The surface this minibinder covers is mostly loops, with stretches of helix and strand, and it mixes charged, aromatic and aliphatic side chains. It belongs to a phosphoglycerate mutase-like protein from Agaricomycotina. All structures and outcomes here come from comparing computed models, not from measurement.

Target sequence: MVDKIYIVRHGFRLSWITNNWKSETGLPRDTPLAAYGVTQAEETARYFASLPEDERPTLIFSSPYYRCLQTVQPIAKALGLPIYVEHGLAEWYSPARPGSGLHPRPGSAESLKAHFPEIDPEGWETIWYPSRKGESLSEVHDRCGGFLNALLPEVDRRWKNKHQRILLVSHAATIIALIHELEGDRTKEFRVGCCTLSELERKPGEDTSQGAVGKFKATKRADGAHMEKGADREWGFQDVEVRDGMTIDQGIPGTENDADFPVGCQLDKASQSSNL

Starting binder: MRLDVGGLMSLEVELERSERDPNRFILYLRVRAGRYEYDFEIELDADDGHLEITEMEGLDGNRARITLETRRGRTYTVRVVENDDDEVFVVVQR

Folding the sequences together gives this model.
Amino acid sequence: MVDKIYIVRHGFRLSWITNNWKSETGLPRDTPLAAYGVTQAEETARYFASLPEDERPTLIFSSPYYRCLQTVQPIAKALGLPIYVEHGLAEWYSPARPGSGLHPRPGSAESLKAHFPEIDPEGWETIWYPSRKGESLSEVHDRCGGFLNALLPEVDRRWKNKHQRILLVSHAATIIALIHELEGDRTKEFRVGCCTLSELERKPGEDTSQGAVGKFKATKRADGAHMEKGADREWGFQDVEVRDGMTIDQGIPGTENDADFPVGCQLDKASQSSNL
Amino acid sequence: MRLDVGGLMSLEVELERSERDPNRFILYLRVRAGRYEYDFEIELDADDGHLEITEMEGLDGNRARITLETRRGRTYTVRVVENDDDEVFVVVQR
Repeated sequence: MVDKIYIVRHGFRLSWITNNWKSETGLPRDTPLAAYGVTQAEETARYFASLPEDERPTLIFSSPYYRCLQTVQPIAKALGLPIYVEHGLAEWYSPARPGSGLHPRPGSAESLKAHFPEIDPEGWETIWYPSRKGESLSEVHDRCGGFLNALLPEVDRRWKNKHQRILLVSHAATIIALIHELEGDRTKEFRVGCCTLSELERKPGEDTSQGAVGKFKATKRADGAHMEKGADREWGFQDVEVRDGMTIDQGIPGTENDADFPVGCQLDKASQSSNL
Repeated sequence: MRLDVGGLMSLEVELERSERDPNRFILYLRVRAGRYEYDFEIELDADDGHLEITEMEGLDGNRARITLETRRGRTYTVRVVENDDDEVFVVVQR
């Protein structure tokens, strides 16, 4: 039964130091790491490799965005583990302007394996898709809570409770929402920097067979001590909690008439099986 | 006025009095964040007919704060925050 969750934000982005970046997958807004971000990922990999065997994560789930996969790749190599692509860990986009199309969605684990050989598309199929219309502050928390309530029971069912420690790699807003839902408290203010590490432990006596929400306690929050330069590019919801302005962000041109699908938990959408 | 926040984020700021209401001001804010440029117009009231920018501060390459004061010392704080997906949020606080 999972009793420890490691959470890491992607490293420093190339798009923060140059406009002359290119997406390796062709997906809009799917920026790669800067060289500094690769260094942060390598420092993070050395941290995990320094842990005793019985403290290391034994499963790795990553957001499908290129910068998250670049961050997790050295960790997966150092631990000798495959990467499982999971859309439930995806970026938070604010609600798209009506009529502007849908927010980007990275490709499948199979398509991403061409860029990251450590991906195992057969060992795990993504269990959650966020809406491509974007998410309010409340909706990103609802997504993270729902995703965690699906994830932990499925991990325990699939591997027959053999795994105790997992690693999640994601984005600042999503990580804060994940931690809020794991602790059952959406009000705790903190910031998350690039490649910072959070650790959560299951509360004594709690059973996650029916869900994970409210059943963990953070023992480390967005800590940067494993990196020479510490935390960088910190971000938190408190920076945007009181707002009287506007975002000029939109969906992807040409997707205006696309259906927002799939969305939500994929475990409860099982096809009708043949009856026998 | 200009502020280089660091990284590829910068602000251009202009404060104008409304032609129609001497107690109303418009803060024009242009934010550059990477490849993207955002324009905001923020209406602020100053019941003493005076408003000025007293501070502009950048932090961590993705955040900025603009402080404005009336003659009587009432303040506004305008925060600019770049999100992880290159979205820019502008938050007005009193």

Each step makes substitutions in the baseline, the best binder so far.

## Step 1: Positions 8 and 38

Is L8→K + Y38→L bad news for predicted binding? Yes, very bad. In the baseline, loop residue L8 rests against target W16, I17, T18 and N19, while strand residue Y38 touches target I248. Adding a charge and removing a ring may disturb both patches, but the variant has no reliable pose to confirm this.

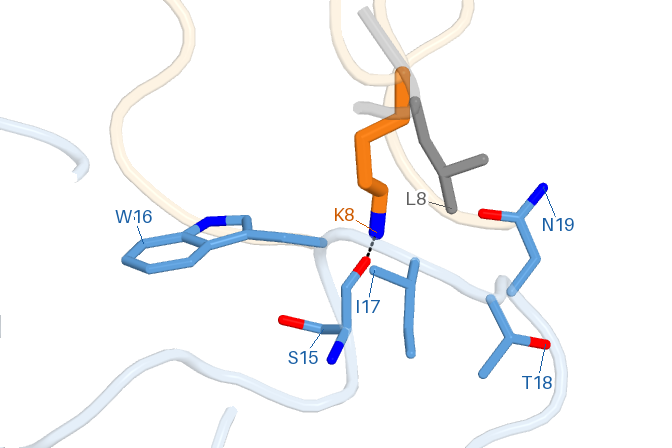
L8→K beside target residues S15 to N19, with the old side chain gray, the new one orange and the target's residues blue. The close-ups each come from a single predicted structure, whose polar contacts are dashed; some don't hold up in repeat predictions, and the text doesn't count them.

## Step 2: Positions 62, 82 and 89

Does N62→F + E82→Y + F89→I outperform the baseline in predicted binding? No, it underperforms. Binder N62 lies against target R233, E82 forms a salt bridge with that arginine, and F89 meets target W92 and V240. The variant's placement is uncertain, though tyrosine cannot replace the acid's charge.

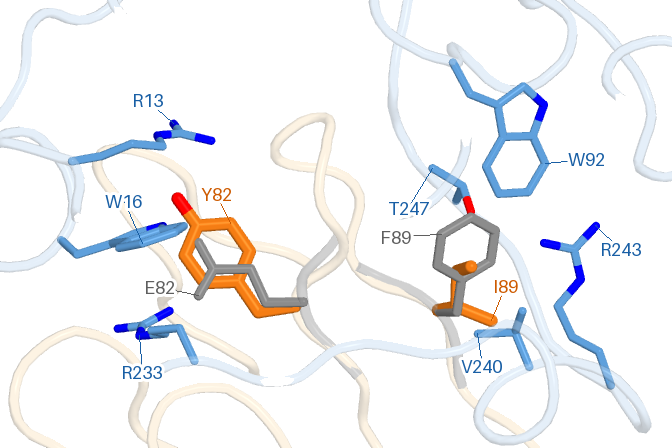
F89→I and E82→Y, overlaid on the baseline pose, with target W92, R233 and V240.

## Step 3: Positions 5, 28 and 82

Which way does V5→D + Y28→F + E82→L shift predicted affinity? Sharply downward, with no dependable pose. Binder V5 and Y28 have no steady target contacts. Leucine gives up the salt bridge to target R233, but an aspartate in the binder's first strand could also unsettle the fold.

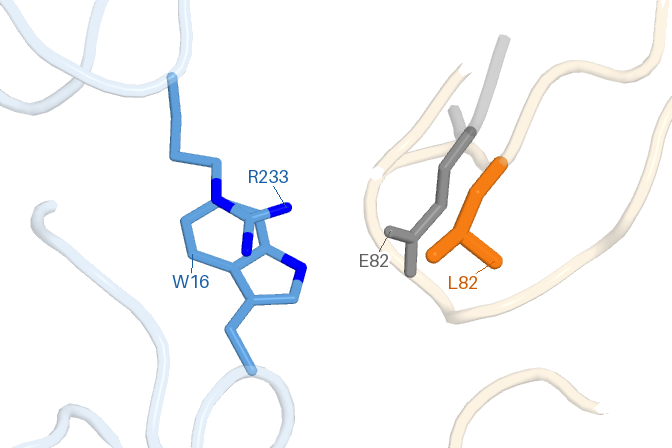
E82→L near target W16 and R233.

## Step 4: Positions 35, 40 and 84

Is R35→A + F40→L + D84→E bad news for modelled binding? Yes, and the binder is no longer placed reliably. Binder R35 hydrogen-bonds to target N19 and W21, F40 touches target M246, and D84 pairs with target R9 and R13. Alanine removes reach, leucine removes a ring, and glutamate lengthens the acid; any could matter.

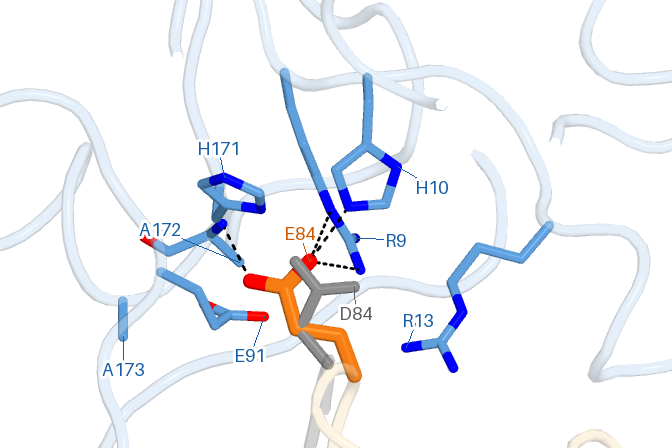
D84→E among target R9, H10, R13 and E91.

## Step 5: Positions 34 and 90

Is G34→R + V90→A expected to outbind the baseline? No, it falls short, and its pose is unresolved. Binder G34 only grazes target N19, as V90 does target G245, so contacts explain little. Replacing a loop glycine or trimming a strand valine may alter the binder's own shape.

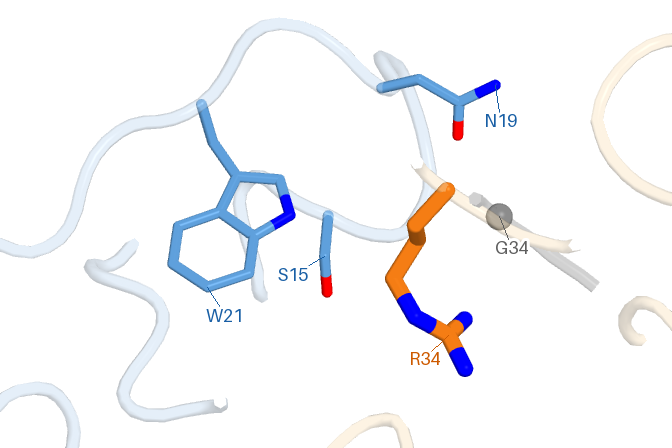
G34→R near target S15, N19 and W21.

## Step 6: Positions 35 and 85

Where does R35→V + D85→K move predicted affinity? Downward, without a trustworthy pose. Valine cannot make the arginine's side-chain hydrogen bonds at the target's N19–W21 loop. Binder D85 sits near acidic target E91 and D249, so lysine looks attractive, but basic R13 and R67 are also nearby.

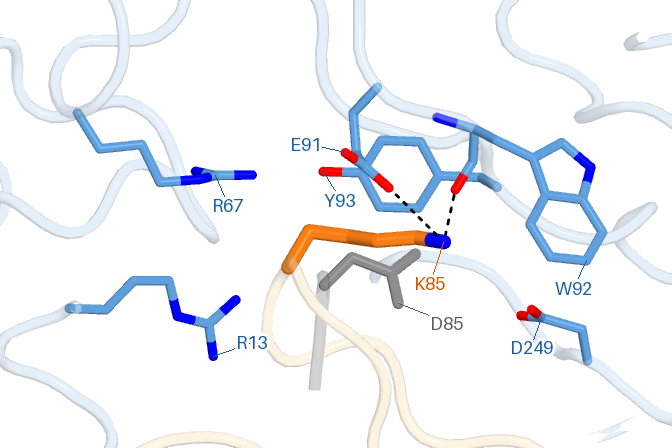
D85→K with target R13, R67, E91 and D249.

## Step 7: Positions 38, 60, 82 and 92

Is Y38→L + D60→Y + E82→Q + V92→T bad news for computed binding? Yes. Binder D60 and V92 hardly reach the target, whereas Y38 contacts target I248 and E82 pairs with target R233. Neutral glutamine forfeits that salt bridge, a possible cause, although no clear pose emerges.

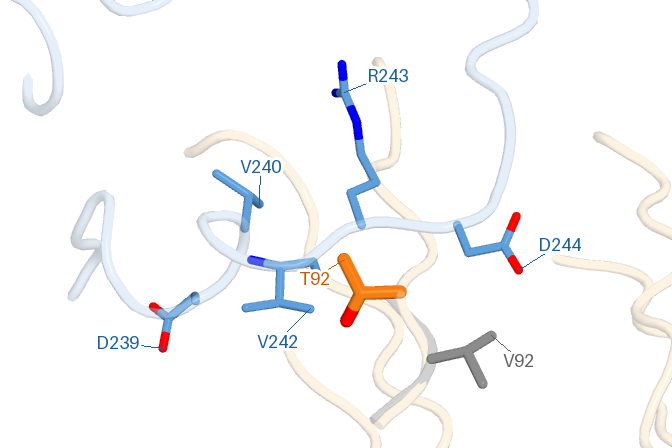
V92→T, overlaid on the baseline pose, near target V242 and D244.

## Step 8: Positions 39, 60, 61 and 84

Does D39→Y + D60→Y + G61→W + D84→E beat the baseline in predicted binding? No, it trails far behind, with no settled placement. Binder D39 and D60 are marginal contacts, but G61's backbone hydrogen-bonds to target R233. Bulky rings may distort that loop, while glutamate may fit poorly against target R9 and R13.

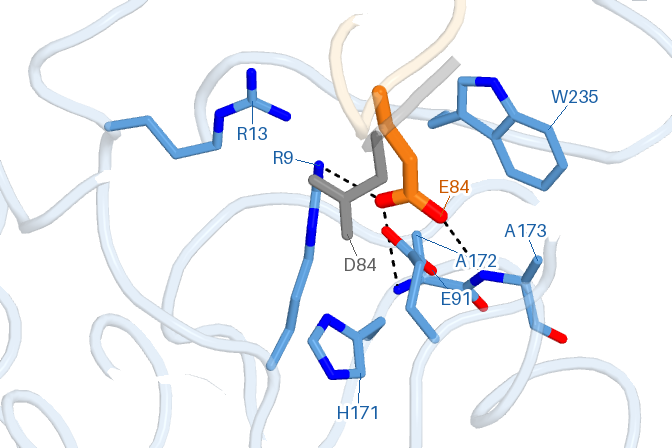
D84→E beside target R9, R13, E91 and H171.

## Step 9: Positions 35, 61 and 63

In which direction does R35→W + G61→E + R63→W push expected affinity? Steeply downward. The binder loses the arginine that grips target N19 and W21, the glycine beside target R233, and the arginine that pairs with target D239. Without a credible pose, these effects cannot be separated.

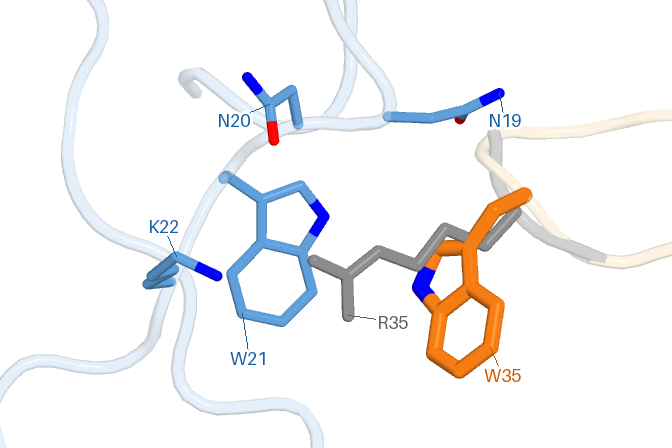
R35→W, overlaid on the baseline pose, with target N19 to K22.

## Step 10: Positions 35, 63, 89 and 91

Is R35→Y + R63→L + F89→L + V91→F bad news for predicted binding? Yes, severely, and the pose is again uncertain. The same arginines disappear. Binder F89 and V91 both lie against target V240, so shrinking one and enlarging the other may spoil a close hydrophobic fit.

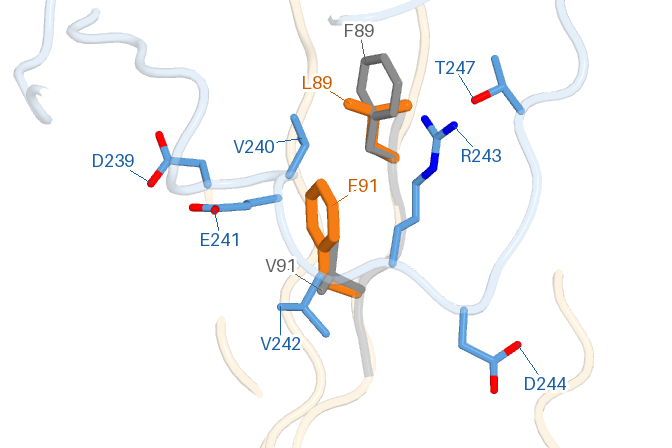
V91→F and F89→L, overlaid on the baseline pose, near target V240, V242 and T247.

## Step 11: Positions 8, 60, 83 and 85

Does L8→N + D60→N + N83→D + D85→N outperform the baseline in modelled binding? Yes, and it becomes the baseline. Binder N85 sheds the charge that sat near target E91 and D249, and hydrogen-bonds to target R67, Y93 and the W92 backbone. Binder N60 reaches the backbone of target E234, N8 trades some packing for hydrogen bonds to target S15 and N19, and D83 keeps the contact with target W235. Reduced repulsion plausibly helps, but no substitution is tested alone.

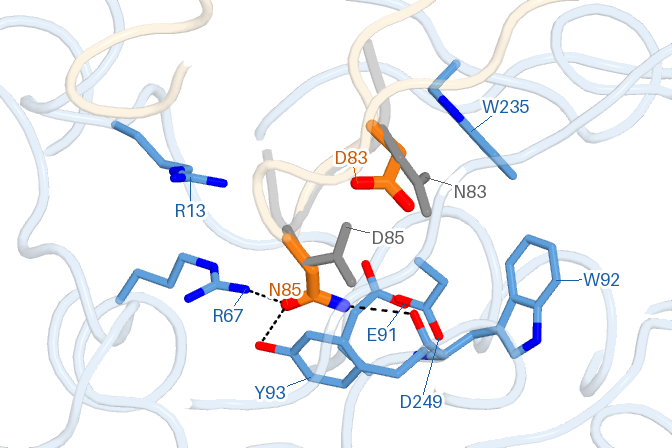
D85→N and N83→D with target R67, E91, Y93 and W235.

## Step 12: Positions 35 and 92

Which way does R35→H + V92→I shift predicted affinity? Far downward. Histidine still contacts target N19 and W21, but loses the hydrogen bond to W21's backbone and the one made by its own backbone. Binder I92 remains peripheral, and binder R79 loses its hydrogen bond to target D239. These modest changes only partly explain so large a drop.

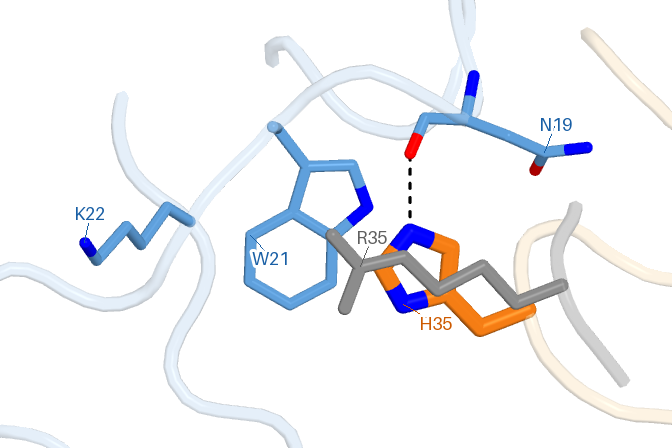
R35→H against target N19, W21 and K22.

## Step 13: Positions 19, 24 and 87

Is E19→R + R24→V + E87→D bad news for predicted binding? No, it is very good news, and all three are carried forward. Binder positions 19 and 24 make no steady target contact before or after. The shorter acid at 87 hydrogen-bonds to target S94's side chain instead of its backbone, and packs against target G251 and I252 instead of Y93 and D249.

Binder Y36 gains contacts with target R29 and I252, and D39 with target Q250, while V90 loses a backbone bond to target M246. The binder may be reseating, though the distant substitutions could contribute.

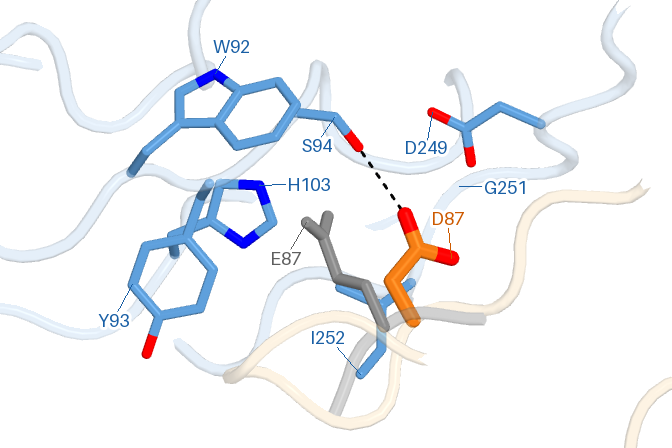
E87→D with target S94, D249, G251 and I252.

## Step 14: Positions 60, 90 and 91

Is N60→W + V90→D + V91→A expected to outbind the baseline? No, it does far worse and has no reliable pose. Binder N60 hydrogen-bonds to the backbone of target R233 and E234. Binder V90 now pairs backbone to backbone with target I248, and V91 fits against target V240, V242 and T247. Aspartate and alanine suit strands less well than valine, so this pairing may suffer.

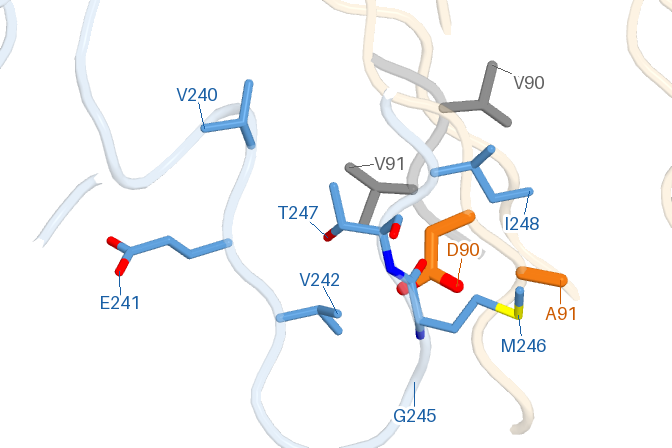
V91→A and V90→D, overlaid on the baseline pose, with target V240, V242, T247 and I248.

## Step 15: Positions 8 and 85

Where does N8→L + N85→F move predicted affinity? Upward, making this the baseline. Leucine exchanges hydrogen bonds for its original packing along target W16 to N19. Phenylalanine keeps contact with target E91 and Y93 and also packs against R29, Y65 and W92, suggesting that this aromatic neighborhood welcomes a ring. Binder D84 gains a salt bridge to target R13, while Y36 swaps its hydrogen bond to target R29 for packing. The two substitutions' shares are unknown.

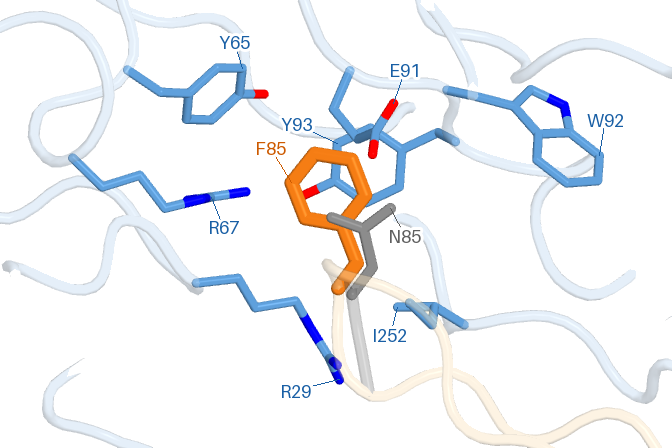
N85→F among target R29, Y65, E91, W92 and Y93.

## Step 16: Positions 60, 83 and 87

Is N60→D + D83→N + D87→E bad news for computed binding? Yes, very bad. All three restore starting residues. Binder D60 loses the hydrogen bonds to target R233 and E234, N83 still touches target W235, and E87 shifts from target I252 back toward Y93 and D249. Binder R63 also loses its salt bridge to target D239. The reversal supports the earlier residues as a group.

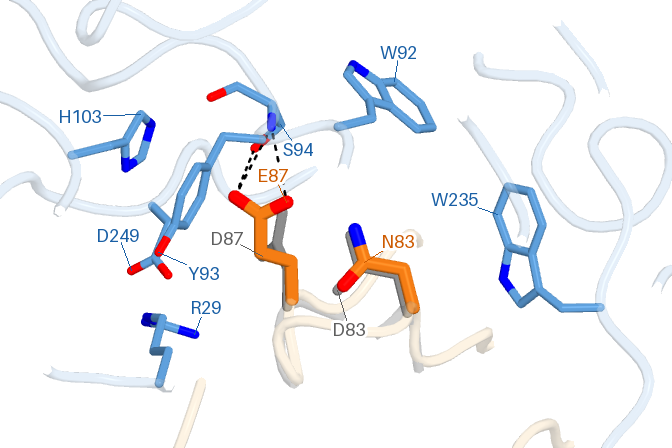
D87→E and D83→N with target Y93, S94, W235 and D249.

## What this target wants

The best design comes from step 15, with a confidently modelled interface and far better predicted binding than the start.

Final binder: MRLDVGGLMSLEVELERSRRDPNVFILYLRVRAGRYEYDFEIELDADDGHLEITEMEGLNGNRARITLETRRGRTYTVRVVEDDFDDVFVVVQR

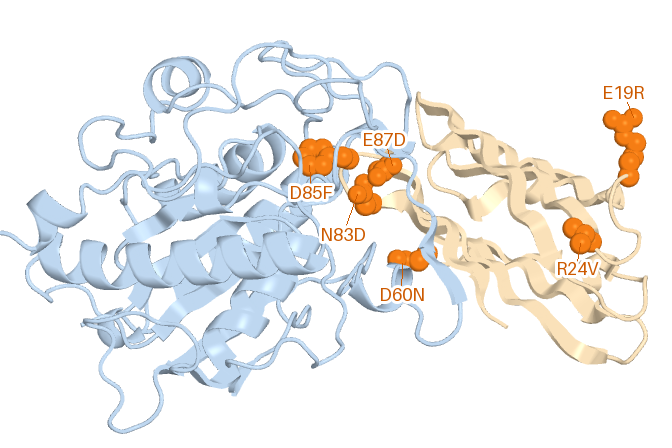
The final complex, with the target pale blue, the binder pale orange and side chains that differ from the start as orange spheres.

The predictions favor an interface centered on binder positions 83 to 92. Aspartates at 84 and 86 meet the target's basic patch around R9 and R13. Position 85 suits a neutral residue, with phenylalanine beside target Y65, W92 and Y93 in the best design. Short acids at 83 and 87 sit by target W235 and S94. Hydrophobic F89 and V91 cover target V240, while V90 and V92 pair with the backbone of target I248 and M246.

Around this center, the models favor binder L8 and R35 against the target's W16–W21 stretch, N60 hydrogen-bonding to target E234, and R63 paired with target D239.

They disfavor variants that replace binder R35, E82 or G61, lengthen D84, put a charge at 85 or weaken the final strand. Because substitutions always come in groups, each preference remains an inference.